# A minibinder for a Campylobacteraceae phosphoribosyltransferase

The target is a phosphoribosyltransferase from Campylobacteraceae, and the sequence may cover just one domain of it.

Target sequence: MKFYSFDEFNKDVRKISTQIRDEFSPDAIVGIARGGLSFAHAISNALHLRTIFSINSIHYNENQKLDTIEVFNIPDLTKFRKILLVDDIVDSGESLAEIIEILKRKFPETAFKTAVIFYKSRALVKPDFKINKTDEWINFFWENYECE

The binder is an 84-residue minibinder that meets it with two helices and the loop between them.

Starting binder: GKAEIRRQIKEVDDEFDVLVREKKKLKKTMFEVLAADGGDDIDAPEAARRRAIGMPYFRQQKEVEIPAKALIRILRRLFRRLAQ

A model of the two together, with the target as the first chain:
């Protein structure tokens, strides 16, 4: 297991936000909740972009036999031309593939690109902007909060 | 009666199991095809090719999920009737 610190995150946000600005210049950001929200928020501030949304993506094990992905709380994105989808990690790429397919069907005039902190080499979907290739389990600094 | 409800549950559950097995086979084939392509890194040109090879199997899995989810809804209704 690998710990991902706030200091590493800050360095990574500065570098990837520069790349995103130069190569895509999105007019809105969509964070994939929950894991993508911290990264999406940081990028939105680095780009001085106030238009930020979130989408929920949840894995279910229906009847203990059928693994499915539910995507919900999709905002109306029709007035945006270039949207950055943000998640923390791409493992198999199945969640990201489903989200992309849904969004492209709903908003065919909108260009979508993706940004992630970590990715696996065998993922079904390659992120457009990515930072760290990994085969390890990642403990993100924001995952360690607890109620008192 | 309740005997007929139990018979219907078994029939729907058997159909559901067929679709689950079909999805599992498609998912296994998808990752076997991706692995057989030989790419360790999915950077730019390899990512596009790898996605194109795997995406038909991913879409077929989604096609199987639609009727599978419908059967789950039917099962839930039948269980509610059995509990009454």
């Amino acid at each position: 297991m690998k710990f991902y610190s706030f200091d590493e995150f800050n360095k990574d946000v500065r570098k990837i936000s520069t790349q995103i600005r130069d190569e895509f210049s999105p007019d809105a950001i969509v964070g994939i909740a929950r894991g993508g929200l911290s990264f999406a928020h940081a990028i939105s501030n680095a780009l001085h972009l106030r238009t930020i949304f979130s989408i929920n993506s949840i894995h279910y094990n229906e009847n203990q036999k059928l693994d499915t992905i539910e995507v919900f709380n999709i905002p109306d994105l029709t007035k945006f031309r270039k949207i950055l989808l943000v998640d923390d990690i791409v493992d198999s790429g199945e969640s990201l593939a489903e989200i992309i397919e849904i969004l492209k069907r709903k908003f065919p005039e909108t260009a979508f690109k993706t940004a992630v902190i970590f990715y696996k080499s065998r993922a079904l979907v390659k992120p457009d902007f990515k930072i760290n290739k990994t085969d390890e389990w990642i403990n993100f600094f924001w995952e360690n909060y607890e109620c008192e | 009666g309740k005997a007929e409800i139990r018979r219907q549950i078994k029939e729907v559950d058997d159909e559901f199991d067929v679709l689950v097995r079909e999805k599992k086979k498609l998912k296994k084939t998808m990752f076997e095809v991706l692995a057989a392509d030989g790419g360790d890194d999915i950077d730019a040109p390899e990512a596009a090719r790898r996605r194109a090879i795997g995406m038909p199997y991913f879409r077929q899995q989604k096609e199987v999920e639609i009727p599978a989810k419908a059967l789950i809804r039917i099962l839930r209704r039948l269980f509610r009737r059995l509990a009454q």

The site on the target has three parts: a stretch of strand and loop from Glu62 to Thr68, an acidic helix bearing Glu94, Ala97, Glu98 and Glu101, and a long loop from Tyr119 to Lys133. That loop is rich in positive charge but also presents the hydrophobic Leu124.

All the structures and shifts in binding that follow come from computation, with nothing measured at the bench. Every swap is in the binder, and each variant is built on the best design so far and compared with it.

## The two helices and their surroundings

Does predicted binding rise with glutamate in place of Asp13, isoleucine in place of Glu15 and tyrosine in place of Val20? No, it falls. Beforehand, Val20 rests against the target's Lys65, Asp13 grazes that same lysine, and Glu15 has no regular partner. The variant cannot be placed on the target with confidence, so we have no new contacts to explain the fall. We stay with the starting design.

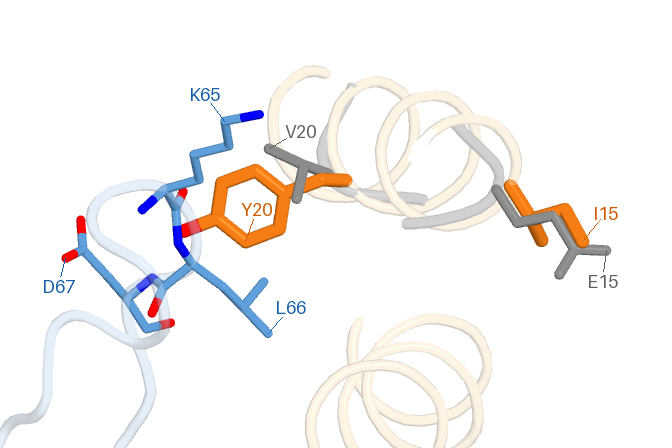
Tyrosine in place of Val20 and isoleucine in place of Glu15 are laid onto the earlier pose, with old side chains gray, new ones orange and the target's Lys65, Leu66 and Asp67 blue. Only one of the repeated predictions is pictured each time, with dashes for its possible hydrogen bonds; some don't hold up in repeat predictions, and the text doesn't count them.

In what direction, if any, do tyrosine in place of Asp37, lysine in place of Pro56 and methionine in place of Gln61 move predicted binding? Upward. Gln61 only brushes the target's Glu94, and none of the new residues holds a lasting contact. Elsewhere, the binder's Asp40 gains a salt bridge to the target's Lys133, while Asp43 loses one to the target's Lys130. Removing a proline may steady the second helix, but the contacts single out no swap. All three go forward.

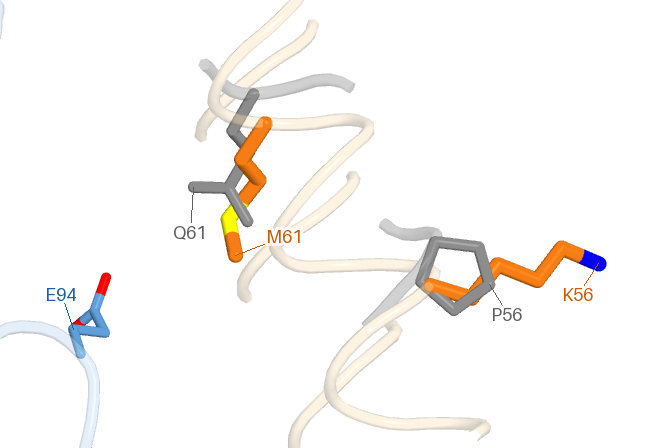
Methionine in place of Gln61 and lysine in place of Pro56 appear with the target's Glu94.

What, is the predicted effect of arginine in place of Phe79? Positive. The phenylalanine, near the end of the second helix, has no settled partner, whereas arginine hydrogen-bonds to the target's Asn63. A long side chain tipped with donors seems well suited to reaching that amide, and we keep Arg79.

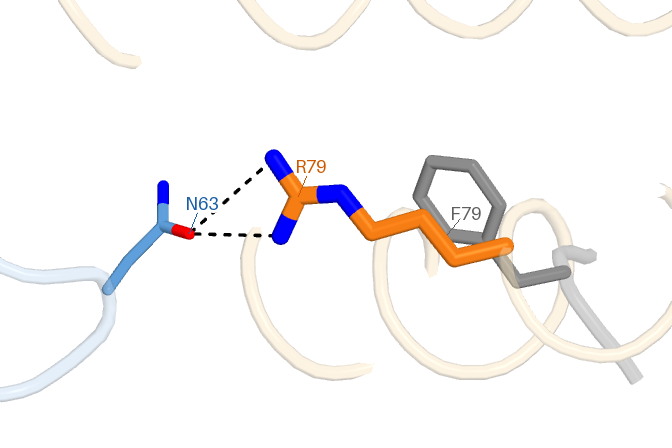
Arginine in place of Phe79 is shown with the target's Asn63.

Could leucine in place of Phe31 and glutamine in place of Lys69 strengthen binding? No, they are predicted to weaken it. On the second helix, Gln69 keeps the lysine's contact with the target's Thr68 and adds a hydrogen bond to its Glu62. On the first, Phe31 lies against the target's Ser92, and leucine loses that contact. The missing ring is a plausible cause, though neither swap is tested alone. Both are dropped.

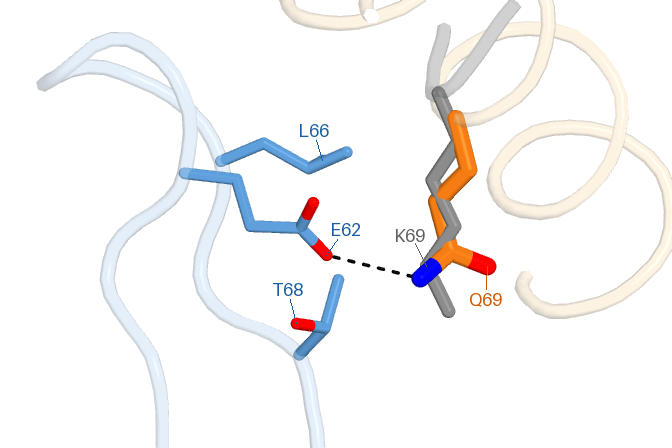
Glutamine in place of Lys69 is drawn with the target's Glu62, Leu66 and Thr68.

Which way do leucine in place of Phe16, alanine in place of Met30 and glutamate in place of Arg79 push modelled binding? Downward. On the first helix, Phe16 covers the target's Asn63, Lys65 and Leu66, while leucine just skims Lys65. Alanine gives up methionine's contact with the target's Leu124, and the binder's Met55 and Phe58 lose that leucine too. Glutamate forfeits the hydrogen bond to the target's Asn63. Several losses coincide, so we cannot apportion the cost, and none of the swaps is kept.

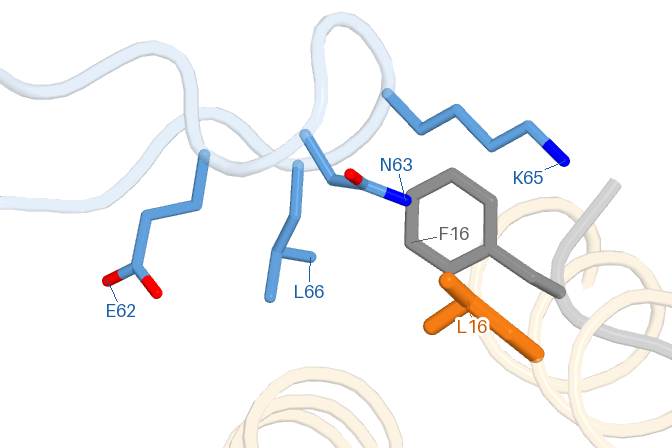
Leucine in place of Phe16 appears with the target's Glu62, Asn63, Lys65 and Leu66.

Does predicted binding rise with leucine in place of Phe16 alone? No, it stays about flat. Leucine makes only glancing contact with the target's Asn63 and Lys65. However, the binder's Asp13 forms a salt bridge with that lysine, and its Ala68 and Ile72 settle against the target's Leu66. The neighbours seem to compensate, which suggests that the previous fall owes more to positions 30 or 79. Phe16 stays.

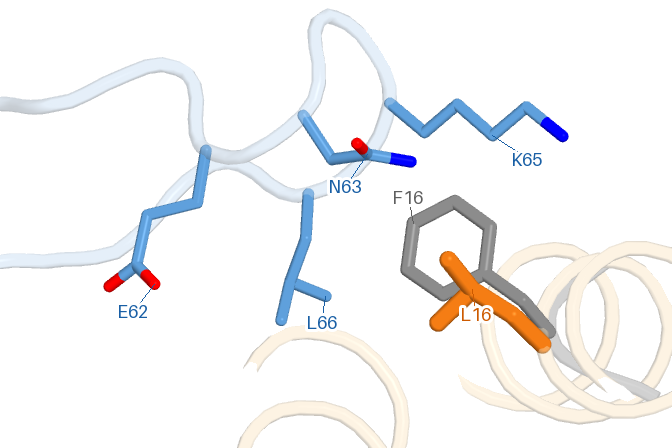
The single swap of leucine in place of Phe16 is shown with the target's Glu62, Asn63, Lys65 and Leu66.

## Along the second helix

In what direction, if any, do methionine in place of Arg50, glutamine in place of Arg51 and proline in place of Phe58 move computed binding? Steeply downward. Arg50 hydrogen-bonds to the target's backbone at Ser121, Arg122 and Ala123, whereas methionine simply leans on the target's Lys126. Gln51 trades a faint touch on the target's Leu124 for contacts with its Val125 and Lys126. Phe58 spans the target's Glu94, Ala97, Glu98 and Leu124, but proline reaches only the acidic helix, and it may also distort its own. Lost bonds and lost packing could both contribute, and the variant is set aside.

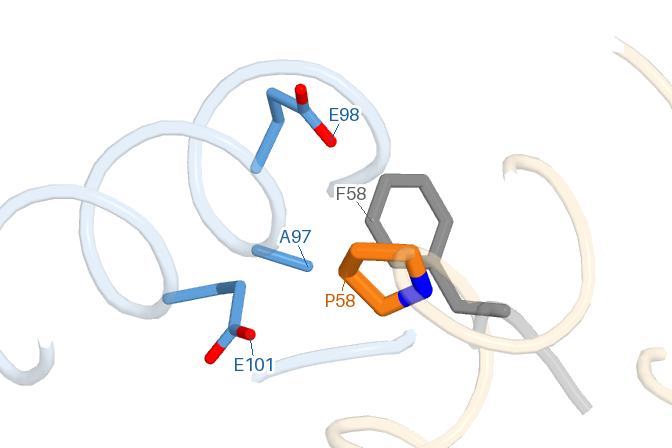
Proline in place of Phe58 is drawn with the target's Ala97, Glu98 and Glu101, the old binder laid onto the new pose.

What, is the expected effect of leucine in place of Ile72? Neutral. Both side chains sit against the target's Glu62 and Asn63, as we might expect of two hydrophobic isomers. We retain Ile72.

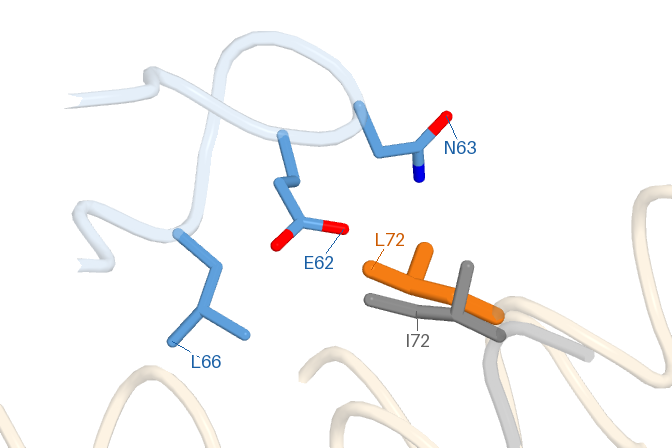
Leucine in place of Ile72 appears with the target's Glu62, Asn63 and Leu66.

Could glycine in place of Ile72 boost binding? No, it is predicted to stay about level. Glycine scarcely reaches the target's Glu62, but the binder's Phe16 picks up that residue, and its Asp13 engages the target's Asn63 and Lys65. With both leucine and glycine tolerated, this side chain appears dispensable. The best design so far is unchanged.

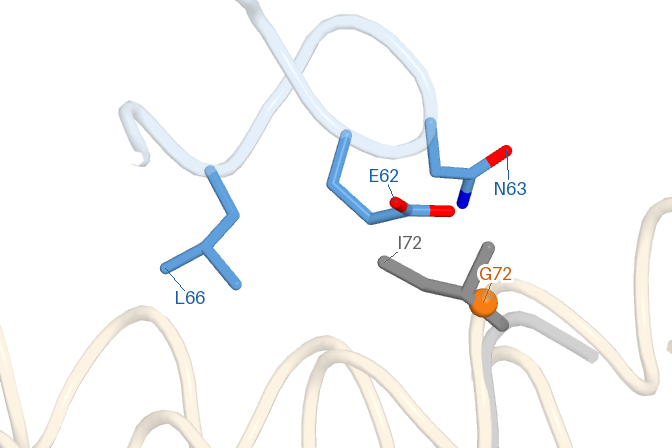
Glycine in place of Ile72 is shown with the target's Glu62, Asn63 and Leu66.

## The middle of the first helix

Which way does tyrosine in place of Val20, by itself, push predicted binding? Nowhere much. Valine touches the target's Lys65 and Leu66. Tyrosine keeps the first contact, and the binder's Lys23 takes over the second. There seems to be room for a ring, so tyrosine alone is unlikely to explain the very first variant. Val20 remains.

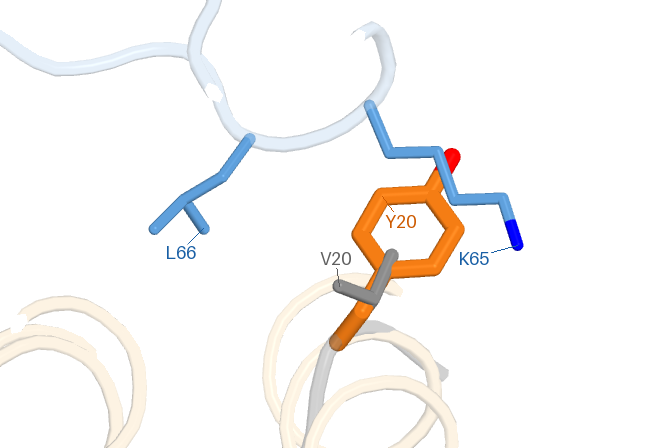
Tyrosine in place of Val20 is drawn with the target's Lys65 and Leu66.

Does modelled binding rise with asparagine in place of Met30? No, it falls sharply. Asparagine still touches the target's Leu124, as methionine does, but the binder's Met55 loses that leucine, Phe31 leaves the target's Ser92, and Arg50 loses its bond to the target's Ala123. A short polar amide is probably a poor partner for leucine and unsettles the surrounding packing. This fits the earlier fall in the variant with Ala30, and we keep methionine.

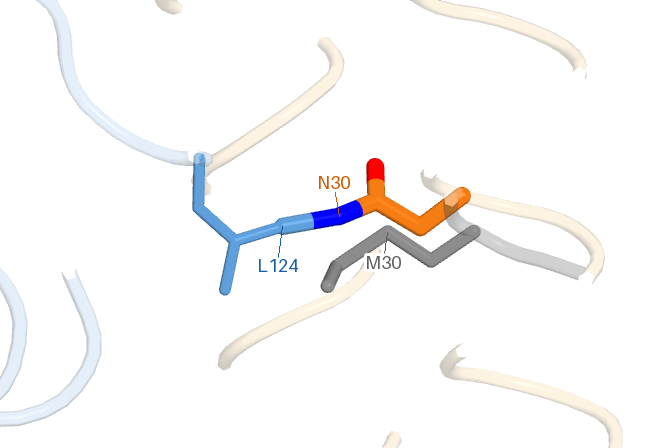
Asparagine in place of Met30 appears with the target's Leu124.

## Where the first helix meets the loop

In what direction, if any, do phenylalanine in place of Leu34 and proline in place of Gly38 move predicted binding? Upward. Position 34, late in the first helix, exchanges packing against the target's Leu124 for a backbone hydrogen bond to its Arg122. In the binder's loop, proline brushes that arginine where glycine has no regular contact, and Asp40 gains a hydrogen bond to the target's Ser121. Proline may stiffen the loop in a useful shape, though this pair cannot separate the two effects. Both swaps go forward.

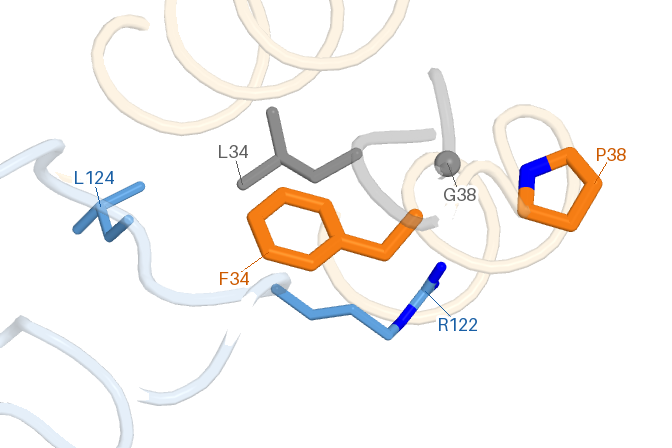
Phenylalanine in place of Leu34 and proline in place of Gly38 are shown with the target's Arg122 and Leu124.

What, is the computed effect of leucine in place of Phe34? Positive. The backbone bond to the target's Arg122 goes, but Leu34 and Met30 now both press on the target's Leu124, and Phe31 meets the target's Ser92 and Glu94. Leucine apparently fits this cluster better, and we keep it. Only Pro38 now distinguishes the binder from the design before these two steps, so the net gain belongs to the proline.

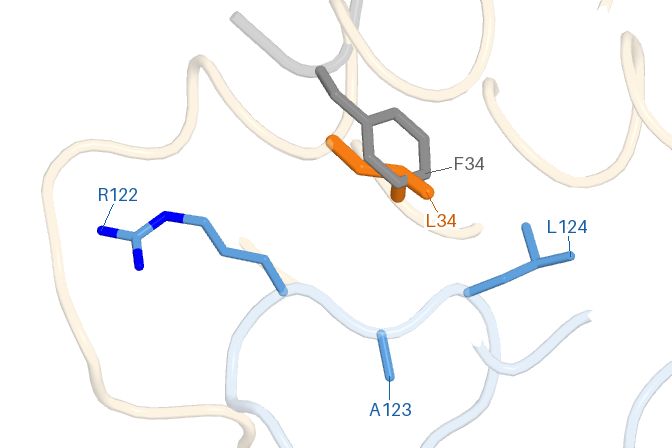
Leucine in place of Phe34 is drawn with the target's Arg122, Ala123 and Leu124.

Could glutamine in place of Tyr37 and aspartate in place of Ile42 tighten binding? No, they are predicted to weaken it greatly. Both lie in the binder's loop, where position 37 loses its backbone hydrogen bond to the target's Arg122, as does Gly39. Ile42 nestles among the target's Tyr119, Ser121, Lys126 and Lys130. Aspartate instead hydrogen-bonds to that tyrosine and forms a salt bridge with the target's Lys130. These new polar links may not repay the lost packing and the cost of stripping water from a charge, but either swap could be responsible. Neither is kept.

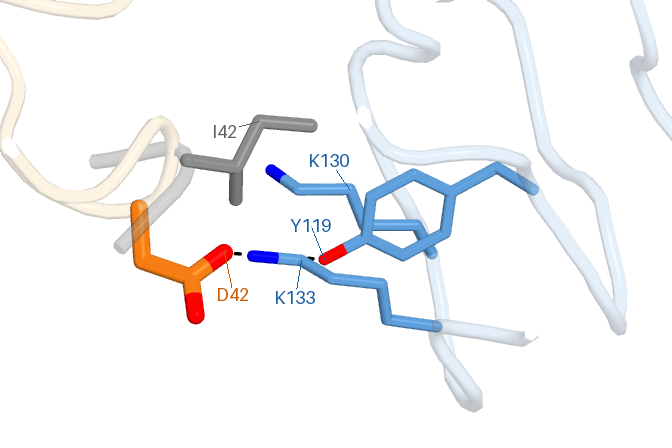
Aspartate in place of Ile42 appears with the target's Tyr119, Lys130 and Lys133, the old binder laid onto the new pose.

## Across the helices and loop

Which way does arginine in place of Lys25 push expected binding? Nowhere; it roughly stays put. Neither residue keeps a contact with the target from this spot on the first helix, and the charge is conserved. Lys25 stays.

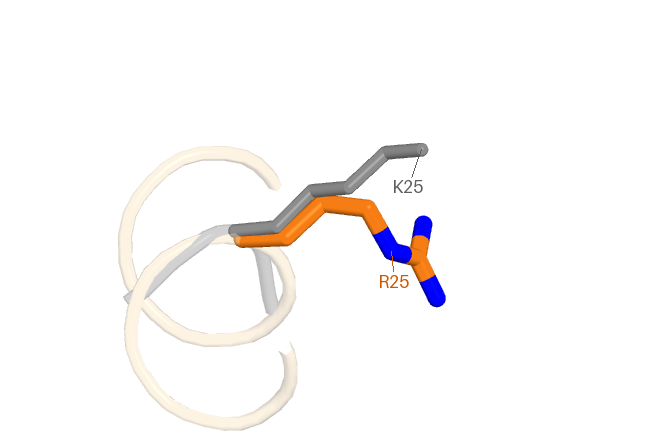
Arginine in place of Lys25 is shown with no target residue near enough to draw.

Does predicted binding rise with leucine in place of Phe16, glycine in place of Ala35 and glycine in place of Pro38? No, it drops a long way. Leucine again loosens the contact with the target's Asn63, Lys65 and Leu66. Positions 35 and 38 trade light touches on the target's Arg122 for equally light ones elsewhere. The binder shifts, and its Tyr37 and Gly39 lose their backbone bonds to that arginine. Since Leu16 alone is neutral in an earlier design, added flexibility from the glycines is the likelier cause. We discard all three.

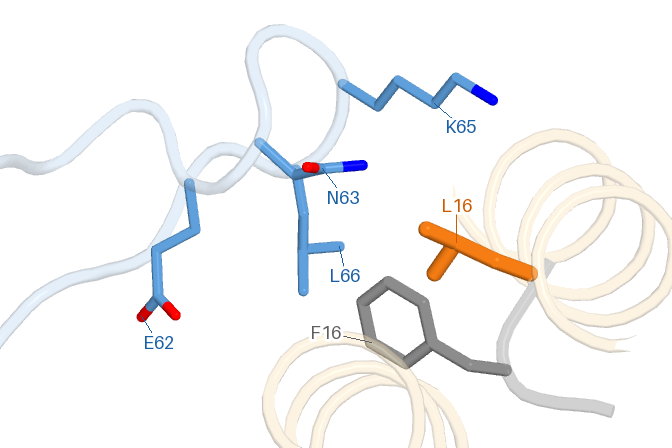
Leucine in place of Phe16 is drawn with the target's Glu62, Asn63, Lys65 and Leu66.

In what direction, if any, do methionine in place of Phe58 and arginine in place of Ala68 move modelled binding? Far downward. Methionine keeps the target's Glu94 and Leu124 but loses its Ala97 and Glu98. Further along the second helix, Ala68 hardly reaches the target's Leu66, whereas arginine hydrogen-bonds to the backbone of the target's Lys65. The binder's Phe16 and Phe31 also lose contacts. Both variants lacking Phe58 fare very poorly, which suggests that the ring matters, although neither isolates it and arginine's bulk may contribute here. Neither swap is adopted.

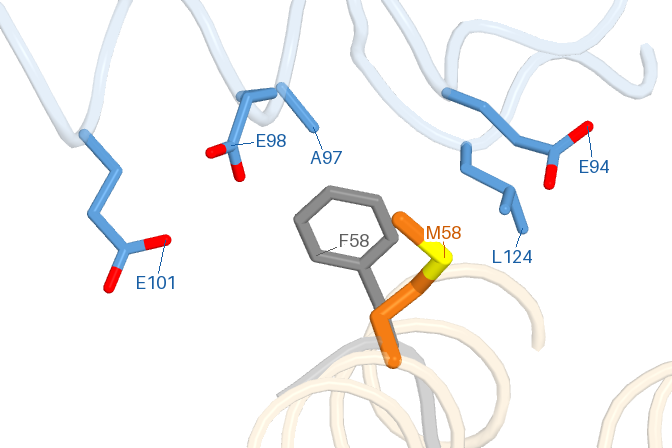
Methionine in place of Phe58 appears with the target's Glu94, Ala97, Glu98, Glu101 and Leu124.

## The whole interface

The best design overall is the one that restores Leu34. It differs from the start by Tyr37, Pro38, Lys56, Met61 and Arg79, is predicted to bind far better, and has a confidently modelled interface.

Final binder: GKAEIRRQIKEVDDEFDVLVREKKKLKKTMFEVLAAYPGDDIDAPEAARRRAIGMKYFRQMKEVEIPAKALIRILRRLRRRLAQ

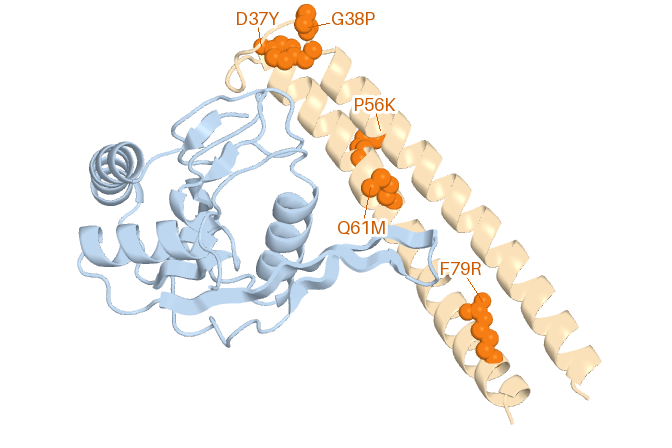
The final complex shows the target in pale blue and the binder in pale orange, with side chains that differ from the start as orange spheres.

So what does this target want from a binder? The predictions favor a hydrophobic cluster around its Leu124, supplied by the binder's Met30, Leu34, Met55 and Phe58, with Phe31 alongside on the target's Ser92 and Glu94. Single swaps support methionine over asparagine at 30 and leucine over phenylalanine at 34, while the case for the two rings rests on combined swaps.

In the binder's loop, the predictions favor proline at 38, a backbone that can hydrogen-bond to the target's Arg122, and probably a hydrophobic residue at 42. At 79 they favor arginine, reaching the target's Asn63. Complementary charges border the modelled interface, though no swap tests them directly: the binder's Asp17, Asp40 and Asp43 meet target lysines, and its Lys27, Arg59, Lys62 and Arg76 meet target glutamates.

Binder positions 16, 20, 25 and 72 tolerate the single swaps tried. The predictions argue against a short polar residue at 30 and, less certainly, against extra glycines at the start of the loop, a charge at 42, or giving up the rings at 31 and 58.